Mutating a helical minibinder against a putative pre-16S rRNA nuclease

The starting design is a 68-residue minibinder that lays two helices against a putative pre-16S rRNA nuclease from Bacillota. All structures and verdicts on binding here come from computation rather than experiment.

Target sequence: MRYLGLDLGTKTLGVSLSDRLGLIASTYKTIRFNENDYESALNQLEEIISEFKVEKIVLGLPKNMNNSLGFASERSMNFKKMIEEKYNIEVILQDERLSSVEANNIMIKNDTSRKKRKKSVDSLAANIILQSYLDKIKKE

Starting binder: QPNYSVEELREVLEEAEEQLERLMREARRFRRSYGFDRDDPEYILMMIGVRMLKRQVRRLRRMIAEAQ

The predicted pose of the binder on its target:
């Protein structure tokens, strides 16, 4: 089973992919789109889903609610609905809380900082989100 | 036991090892750059990724050893 991992921002969508056995997440790419144009981000997923025959999607869900993170949570929930409606693929919302305190604080900081992020950072965040899910489902 | 063949696991391990080597090289380049800041979010994410991949490589090696 091949999984797709996603880290959704307002202008970027970090993408990771699992191997065919669903064991290891790898960085794949960063999709860029006009600010808040989530339909464009959604449409760009079509090629990836088709090429790799993606069967399940893991989308990061911001952990704590505040003015910025509250909108980020709603953004992720809306994007999940858009994916499921267009592609008929199950989307799992993964708490972005990473396995360590420093990793979690970094993800929170990066979400609230609007500094320009390099493509490698976005896809690496998506990789960490996906691997955290894969590790979780293998624990019993 | 897992449904995976040893061949499938070795293929995944090879990809994981290549990914780990690339990320370690990137982290080293970042450390050697002028103005290196160990608190830079990019560097911290790189190191988290390295630790995660090292753990997964060890896991894959164990799975292969147990399947033989």
């Amino acid at each position: 089973m091949r999984y797709l991992g996603l880290d959704l921002g307002t202008k970027t969508l970090g993408v990771s992919l699992s191997d065919r056995l669903g064991l290891i997440a790898s960085t794949y790419k960063t999709i860029r789109f006009n600010e808040n144009d989530y339909e464009s981000a959604l449409n760009q997923l079509e090629e990836i889903i088709s090429e790799f025959k993606v069967e399940k999607i893991v989308l990061g869900l911001p952990k704590n609610m505040n003015n910025s993170l509250g909108f980020a949570s709603e953004r992720s929930m809306n994007f999940k609905k858009m994916i499921e409606e267009k592609y008929n693929i199950e989307v799992i919302l993964q708490d972005e809380r990473l396995s360590s305190v420093e990793a979690n604080n970094i993800m929170i900081k990066n979400d609230t900082s609007r500094k320009k992020r390099k493509k490698s950072v976005d896809s690496l965040a998506a990789n960490i989100i996906l691997q955290s899910y894969l590790d979780k489902i293998k624990k019993e | 036991q897992p449904n995976y063949s040893v061949e499938e696991l070795r293929e995944v391990l090879e990809e994981a090892e290549e990914q780990l080597e690339r990320l370690m090289r990137e982290a080293r380049r970042f450390r050697r750059s002028y103005g290196f800041d160990r608190d830079d979010p990019e560097y911290i994410l790189m190191m988290i990724g390295v630790r995660m991949l090292k753990r997964q490589v060890r896991r894959l090696r164990r799975m292969i050893a147990e399947a033989q």

The binder's first helix covers the target's Leu21 to Ile24 loop and hydrogen-bonds to the strand that follows. Its second helix lies along target Val121, Leu124 and Ile128, with salt bridges on either side. Each design is built on and compared with the working design, meaning the best so far.

Tyr34→Asp is predicted to be neutral. Neither side chain at this loop position keeps contact with the target, and losing the salt bridge from binder Arg55 to target Asp135 has little apparent cost. Tyrosine stays.

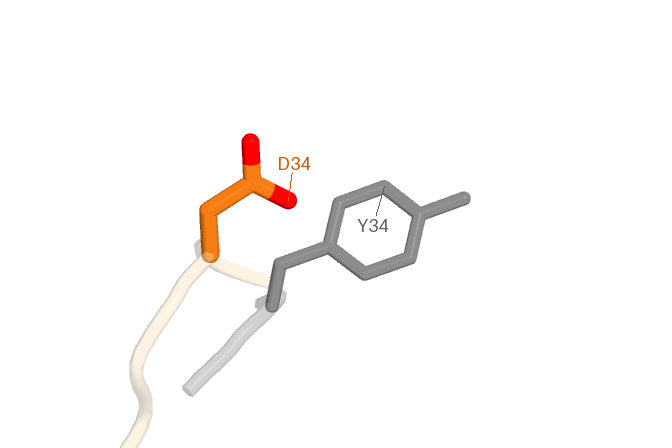
Tyr34→Asp, old side chain gray and new orange, with no target residue (blue in other close-ups) near enough to draw. Dashes in these pictures mark polar contacts in a single prediction; some don't hold up in repeat predictions, and the text doesn't count them.

Ile48→Arg is predicted to be beneficial and enters the working design. Arginine rests against target Ile128, as isoleucine does, and adds a salt bridge to target Glu96. Its hydrocarbon stem probably covers the nonpolar surface while its charged tip reaches the acidic edge. Elsewhere, binder Glu15 gains a hydrogen bond to target Ser26, and binder Phe30 and Asp40 engage target Arg117.

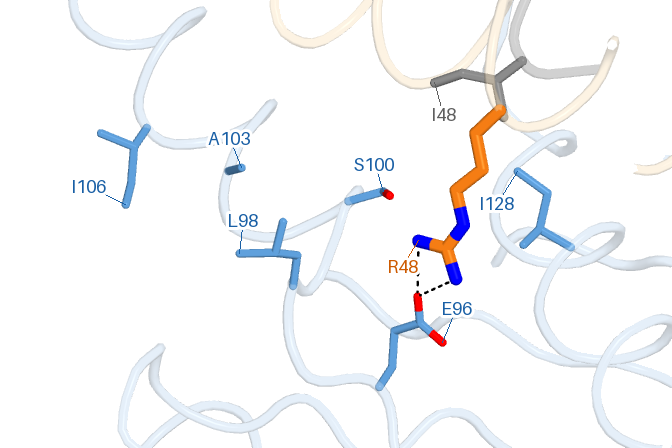
Ile48→Arg with target Glu96, Ile106 and Ile128.

Gln19→Tyr/Asp40→Tyr/Gln56→Met is predicted to be strongly deleterious. Tyr19 still touches target Ser26 and Asn127 but lacks glutamine's hydrogen bonds to them and to the Ala25 backbone. Tyr40 gives up the salt bridge to target Arg117, and Met56 the hydrogen bond to target Asp135. Each removes polar pairing, so the blame cannot be divided here.

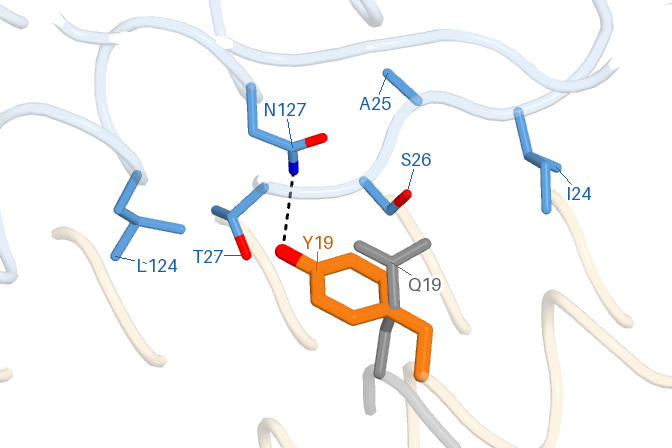
Gln19→Tyr with target Ala25, Ser26 and Asn127.

For Leu53→His, the prediction is deleterious. Leucine has no lasting target contact, whereas histidine hydrogen-bonds to the backbone of target Ala25. However, binder Gln19 loses its bonds to that backbone and to target Ser26, suggesting that histidine competes with a better-placed partner.

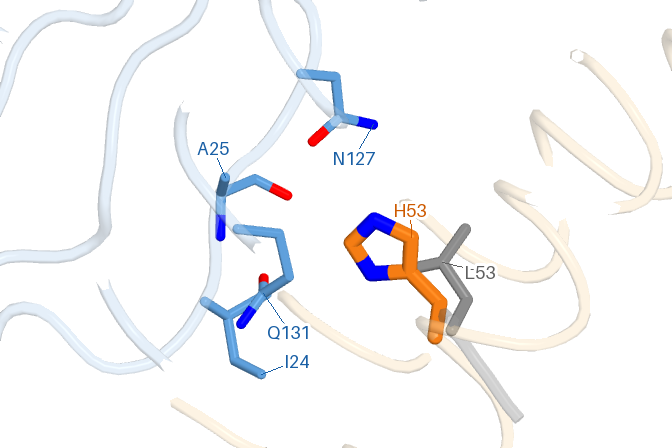
Leu53→His near target Ala25, Asn127 and Gln131.

Gln19→Ser is predicted to be strongly deleterious. Serine keeps the hydrogen bond to target Ser26 but seems too short to reach Ala25 and Asn127, so polarity alone is apparently insufficient. Binder Arg48 also loses its bridge to target Glu96.

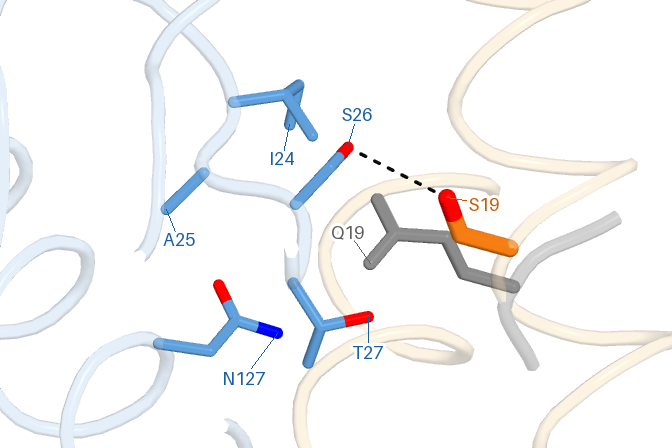
Gln19→Ser beside target Ala25, Ser26 and Asn127.

Phe30→Tyr comes out neutral in the prediction and is not kept. Phenylalanine leans on target Arg117, while tyrosine only grazes it and nearby Lys118 and Ser120. Binder Tyr34 picks up contact with that arginine, which may compensate.

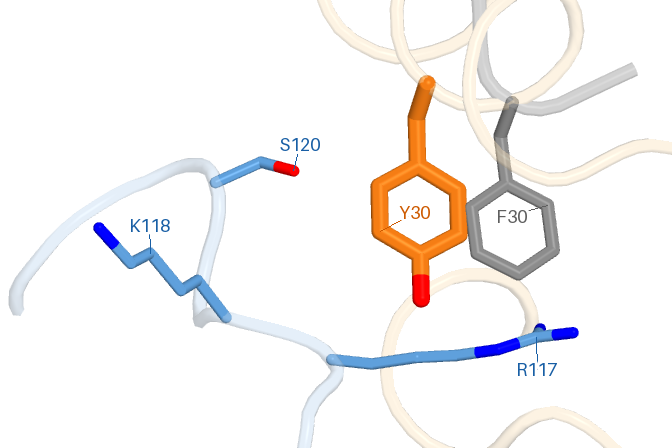
Phe30→Tyr with target Arg117, Lys118 and Ser120.

Asp37→Ala/Leu45→Val/Leu60→Met is predicted to be deleterious. Leu45 spans target Val121, Leu124, Ala125 and Ile128, but the shorter valine reaches only Leu124. Met60 sits closer against target Leu23 and Ile24, and position 37 stays off the interface. Lost hydrophobic coverage at 45 is a plausible cause, though it is not tested separately.

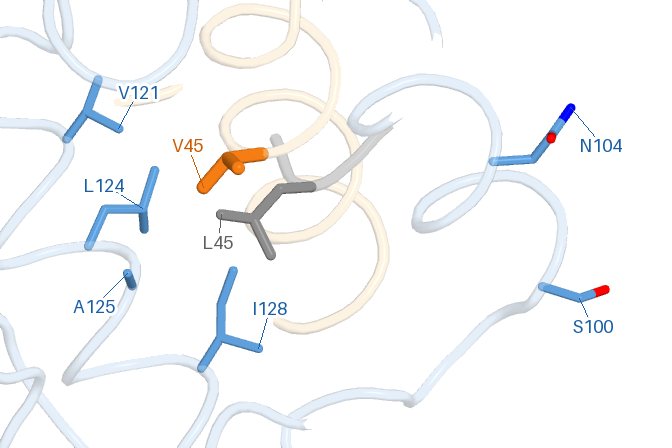
Leu45→Val facing target Val121, Leu124, Ala125 and Ile128.

With Leu9→Val/Gln19→Glu/Asp40→Leu, the predicted effect is strongly deleterious. Glu19 has glutamine's shape but loses its hydrogen bonds, perhaps because a carboxylate cannot donate as an amide does. Val9 loses a faint contact with target Leu23, and Leu40 touches target Arg117 without the salt bridge, so these may contribute too.

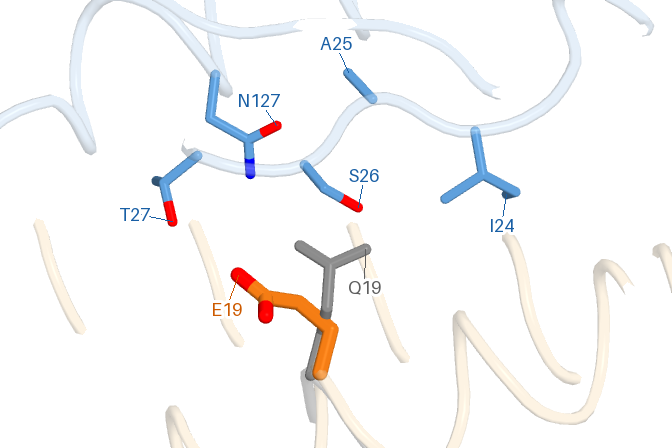
Gln19→Glu with target Ser26, Thr27 and Asn127.

Glu8→Gln/Asp39→Asn/Glu42→Ile is predicted to be beneficial, and all three carry forward. Position 8 stays against target Leu21, and 39 still has no steady partner. Ile42 keeps contact with target Val121 but drops the hydrogen bonds to Ser120 and the Lys118 backbone. The mutations all remove negative charge, but the contacts do not explain the gain.

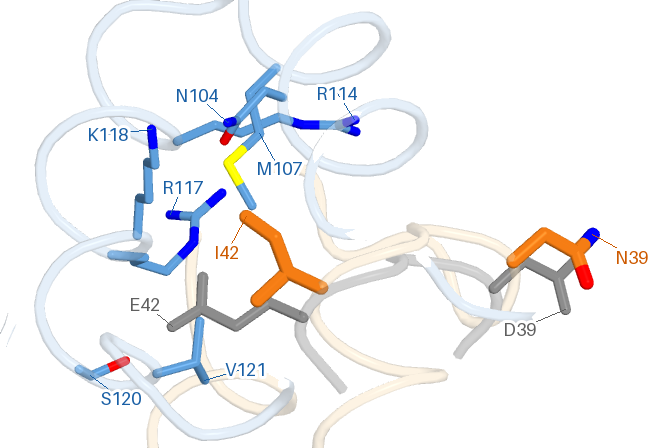
Glu42→Ile and Asp39→Asn with target Arg117, Lys118, Ser120 and Val121.

Gln19→Ala is predicted to be strongly deleterious. The methyl group makes no lasting target contact, so the links to target Ala25, Ser26 and Asn127 disappear. Glutamine appears to act as an anchor, tying the binder to the target's strand and helix at once.

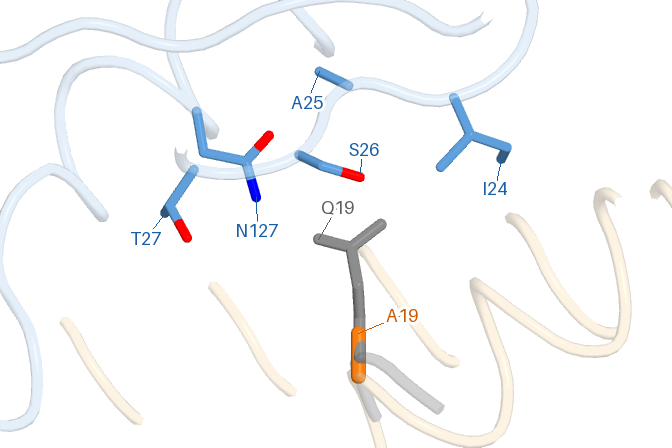
Gln19→Ala opposite target Ala25, Ser26 and Asn127.

The prediction for Met52→Phe is strongly deleterious. Both side chains lie against target Ile128 and Gln131, so the contacts offer no explanation. A rigid ring may fit poorly where flexible methionine can adapt.

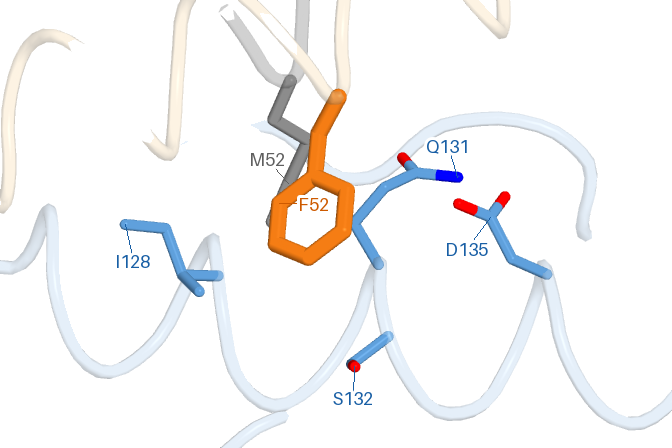
Met52→Phe with target Ile128, Gln131, Ser132 and Asp135.

Val12→Tyr is predicted to be strongly deleterious. Valine nestles among target Asp19, Leu23 and Ile24, whereas tyrosine retains only Asp19. Binder Gln8 also leaves target Leu21, and binder Gln19 loses its bond to the target backbone, as though the bulky ring props the helix away.

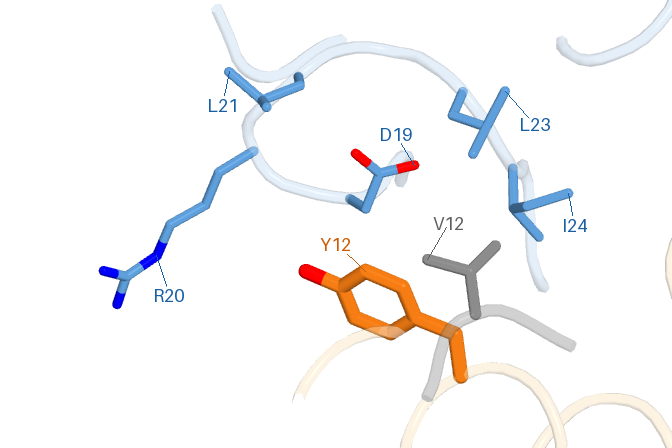
Val12→Tyr among target Asp19, Leu21, Leu23 and Ile24.

Phe30→Gln is predicted to be neutral, so phenylalanine remains. Glutamine keeps the contact with target Arg117 and adds a hydrogen bond, while binder Asp40 regains its salt bridge there. Polar contacts to a loop arginine may be worth little more than the contacts with water they replace.

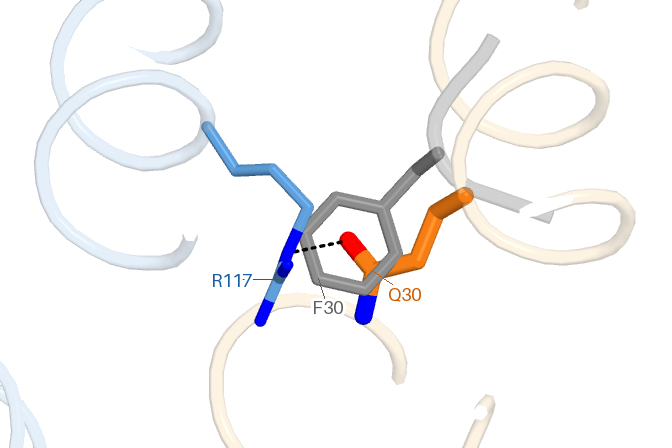
Phe30→Gln beside target Arg117.

Ile42→Glu/Gly49→Val/Gln56→Asn is predicted to be beneficial and becomes the working design. Where glycine only brushes the surface, Val49 fits against target Leu124, Asn127 and Ile128, plausibly filling a gap. Glu42 forms a salt bridge with target Lys118 and a hydrogen bond with Ser120. Asn56 keeps the bond to target Asp135 and adds one to Lys138. The binder also shifts, and no single mutation can take the credit.

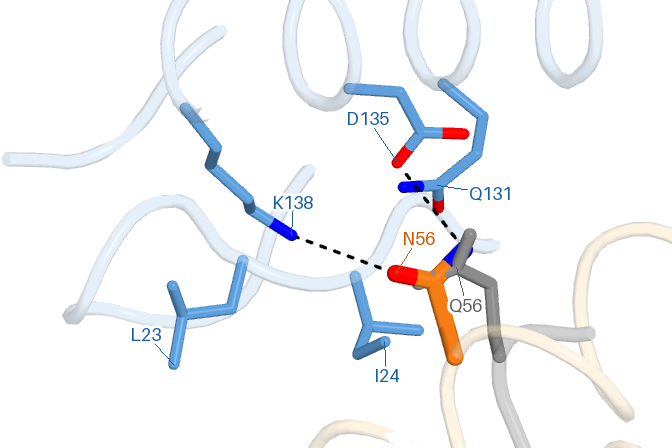
Gln56→Asn with target Ile24, Asp135 and Lys138.

Gln1→Asn/Tyr4→His/Ala16→Thr has a deleterious predicted effect. Tyr4 covers target Leu21 and Leu23, but histidine holds only Leu21. Thr16 meets target Ile24 as alanine does, and position 1 stays free. The binder moves, losing the Glu42 bridge to target Lys118. Either thinner coverage of the leucines or extra bulk at 16 could be responsible.

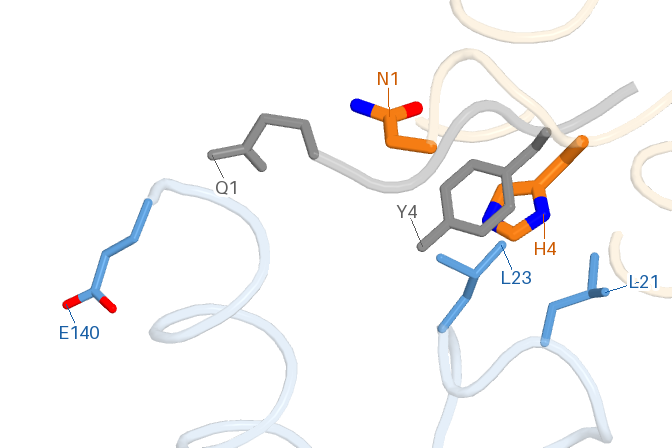
Tyr4→His and Gln1→Asn with target Leu21, Leu23 and Glu140.

Arg59→Met is predicted to be neutral and is not adopted. Arginine puts a positive charge near target Lys138, while methionine makes an uncharged contact with it. That repulsion is probably weak, perhaps screened by solvent.

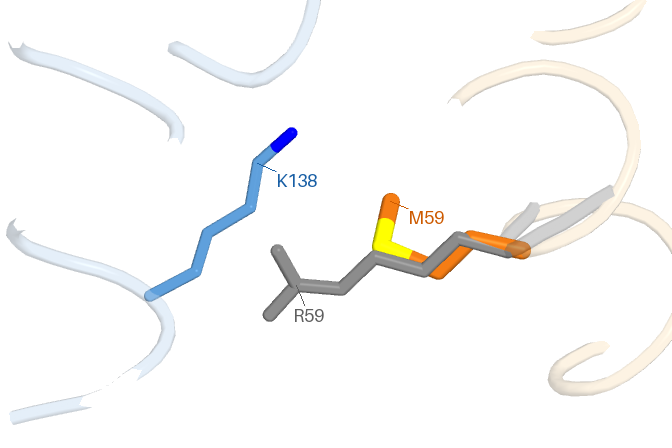
Arg59→Met beside target Lys138.

Gln8→Glu is predicted to be neutral, and glutamine stays. Both lie against target Leu21, presumably through their similar carbon stems. This reversal suggests that position 8 contributes little to the earlier gain from removing acidic residues.

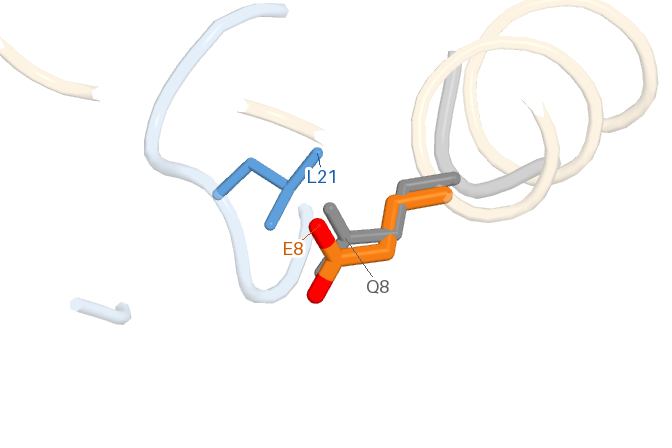
Gln8→Glu beside target Leu21.

The best design overall carries Glu8→Gln/Asp39→Asn/Ile48→Arg/Gly49→Val/Gln56→Asn, with position 42 back at glutamate. It is predicted to be far better than the start, and its interface is modelled with confidence.

Final binder: QPNYSVEQLREVLEEAEEQLERLMREARRFRRSYGFDRNDPEYILMMRVVRMLKRNVRRLRRMIAEAQ

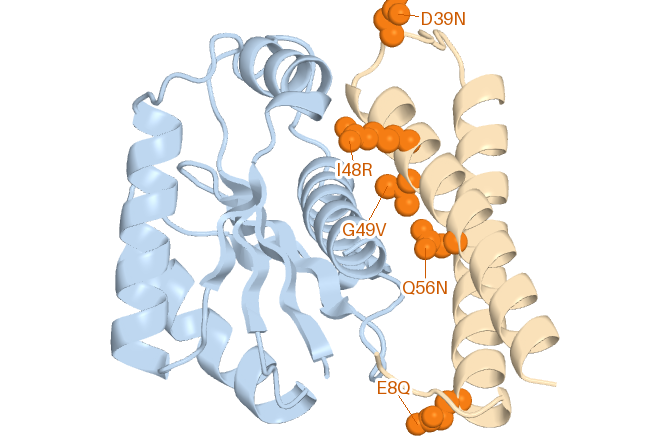
The final complex, target pale blue and binder pale orange, with side chains that differ from the start as orange spheres.

Against this target, the predictions most clearly favor glutamine at binder position 19, whose amide reaches target Ala25, Ser26 and Asn127. Every design replacing it fares much worse. Over the target's Leu21 to Ile24 loop they favor a compact valine at 12 and, less certainly, tyrosine at 4 and alanine at 16.

On the second helix they favor arginine at 48, which covers target Ile128 and reaches an acid (target Glu96 at first, Glu102 in the final complex), and flexible methionine at 52. Hydrophobic Leu45 and Val49 and hydrogen-bonding Asn56 also seem to suit the target helix, though that evidence comes from combined mutations. Binder positions 8, 30, 34 and 59 tolerate the substitutions tried. The predictions argue against aromatic rings at 12 and 52, and against a histidine at 53 that disturbs the bonds of Gln19.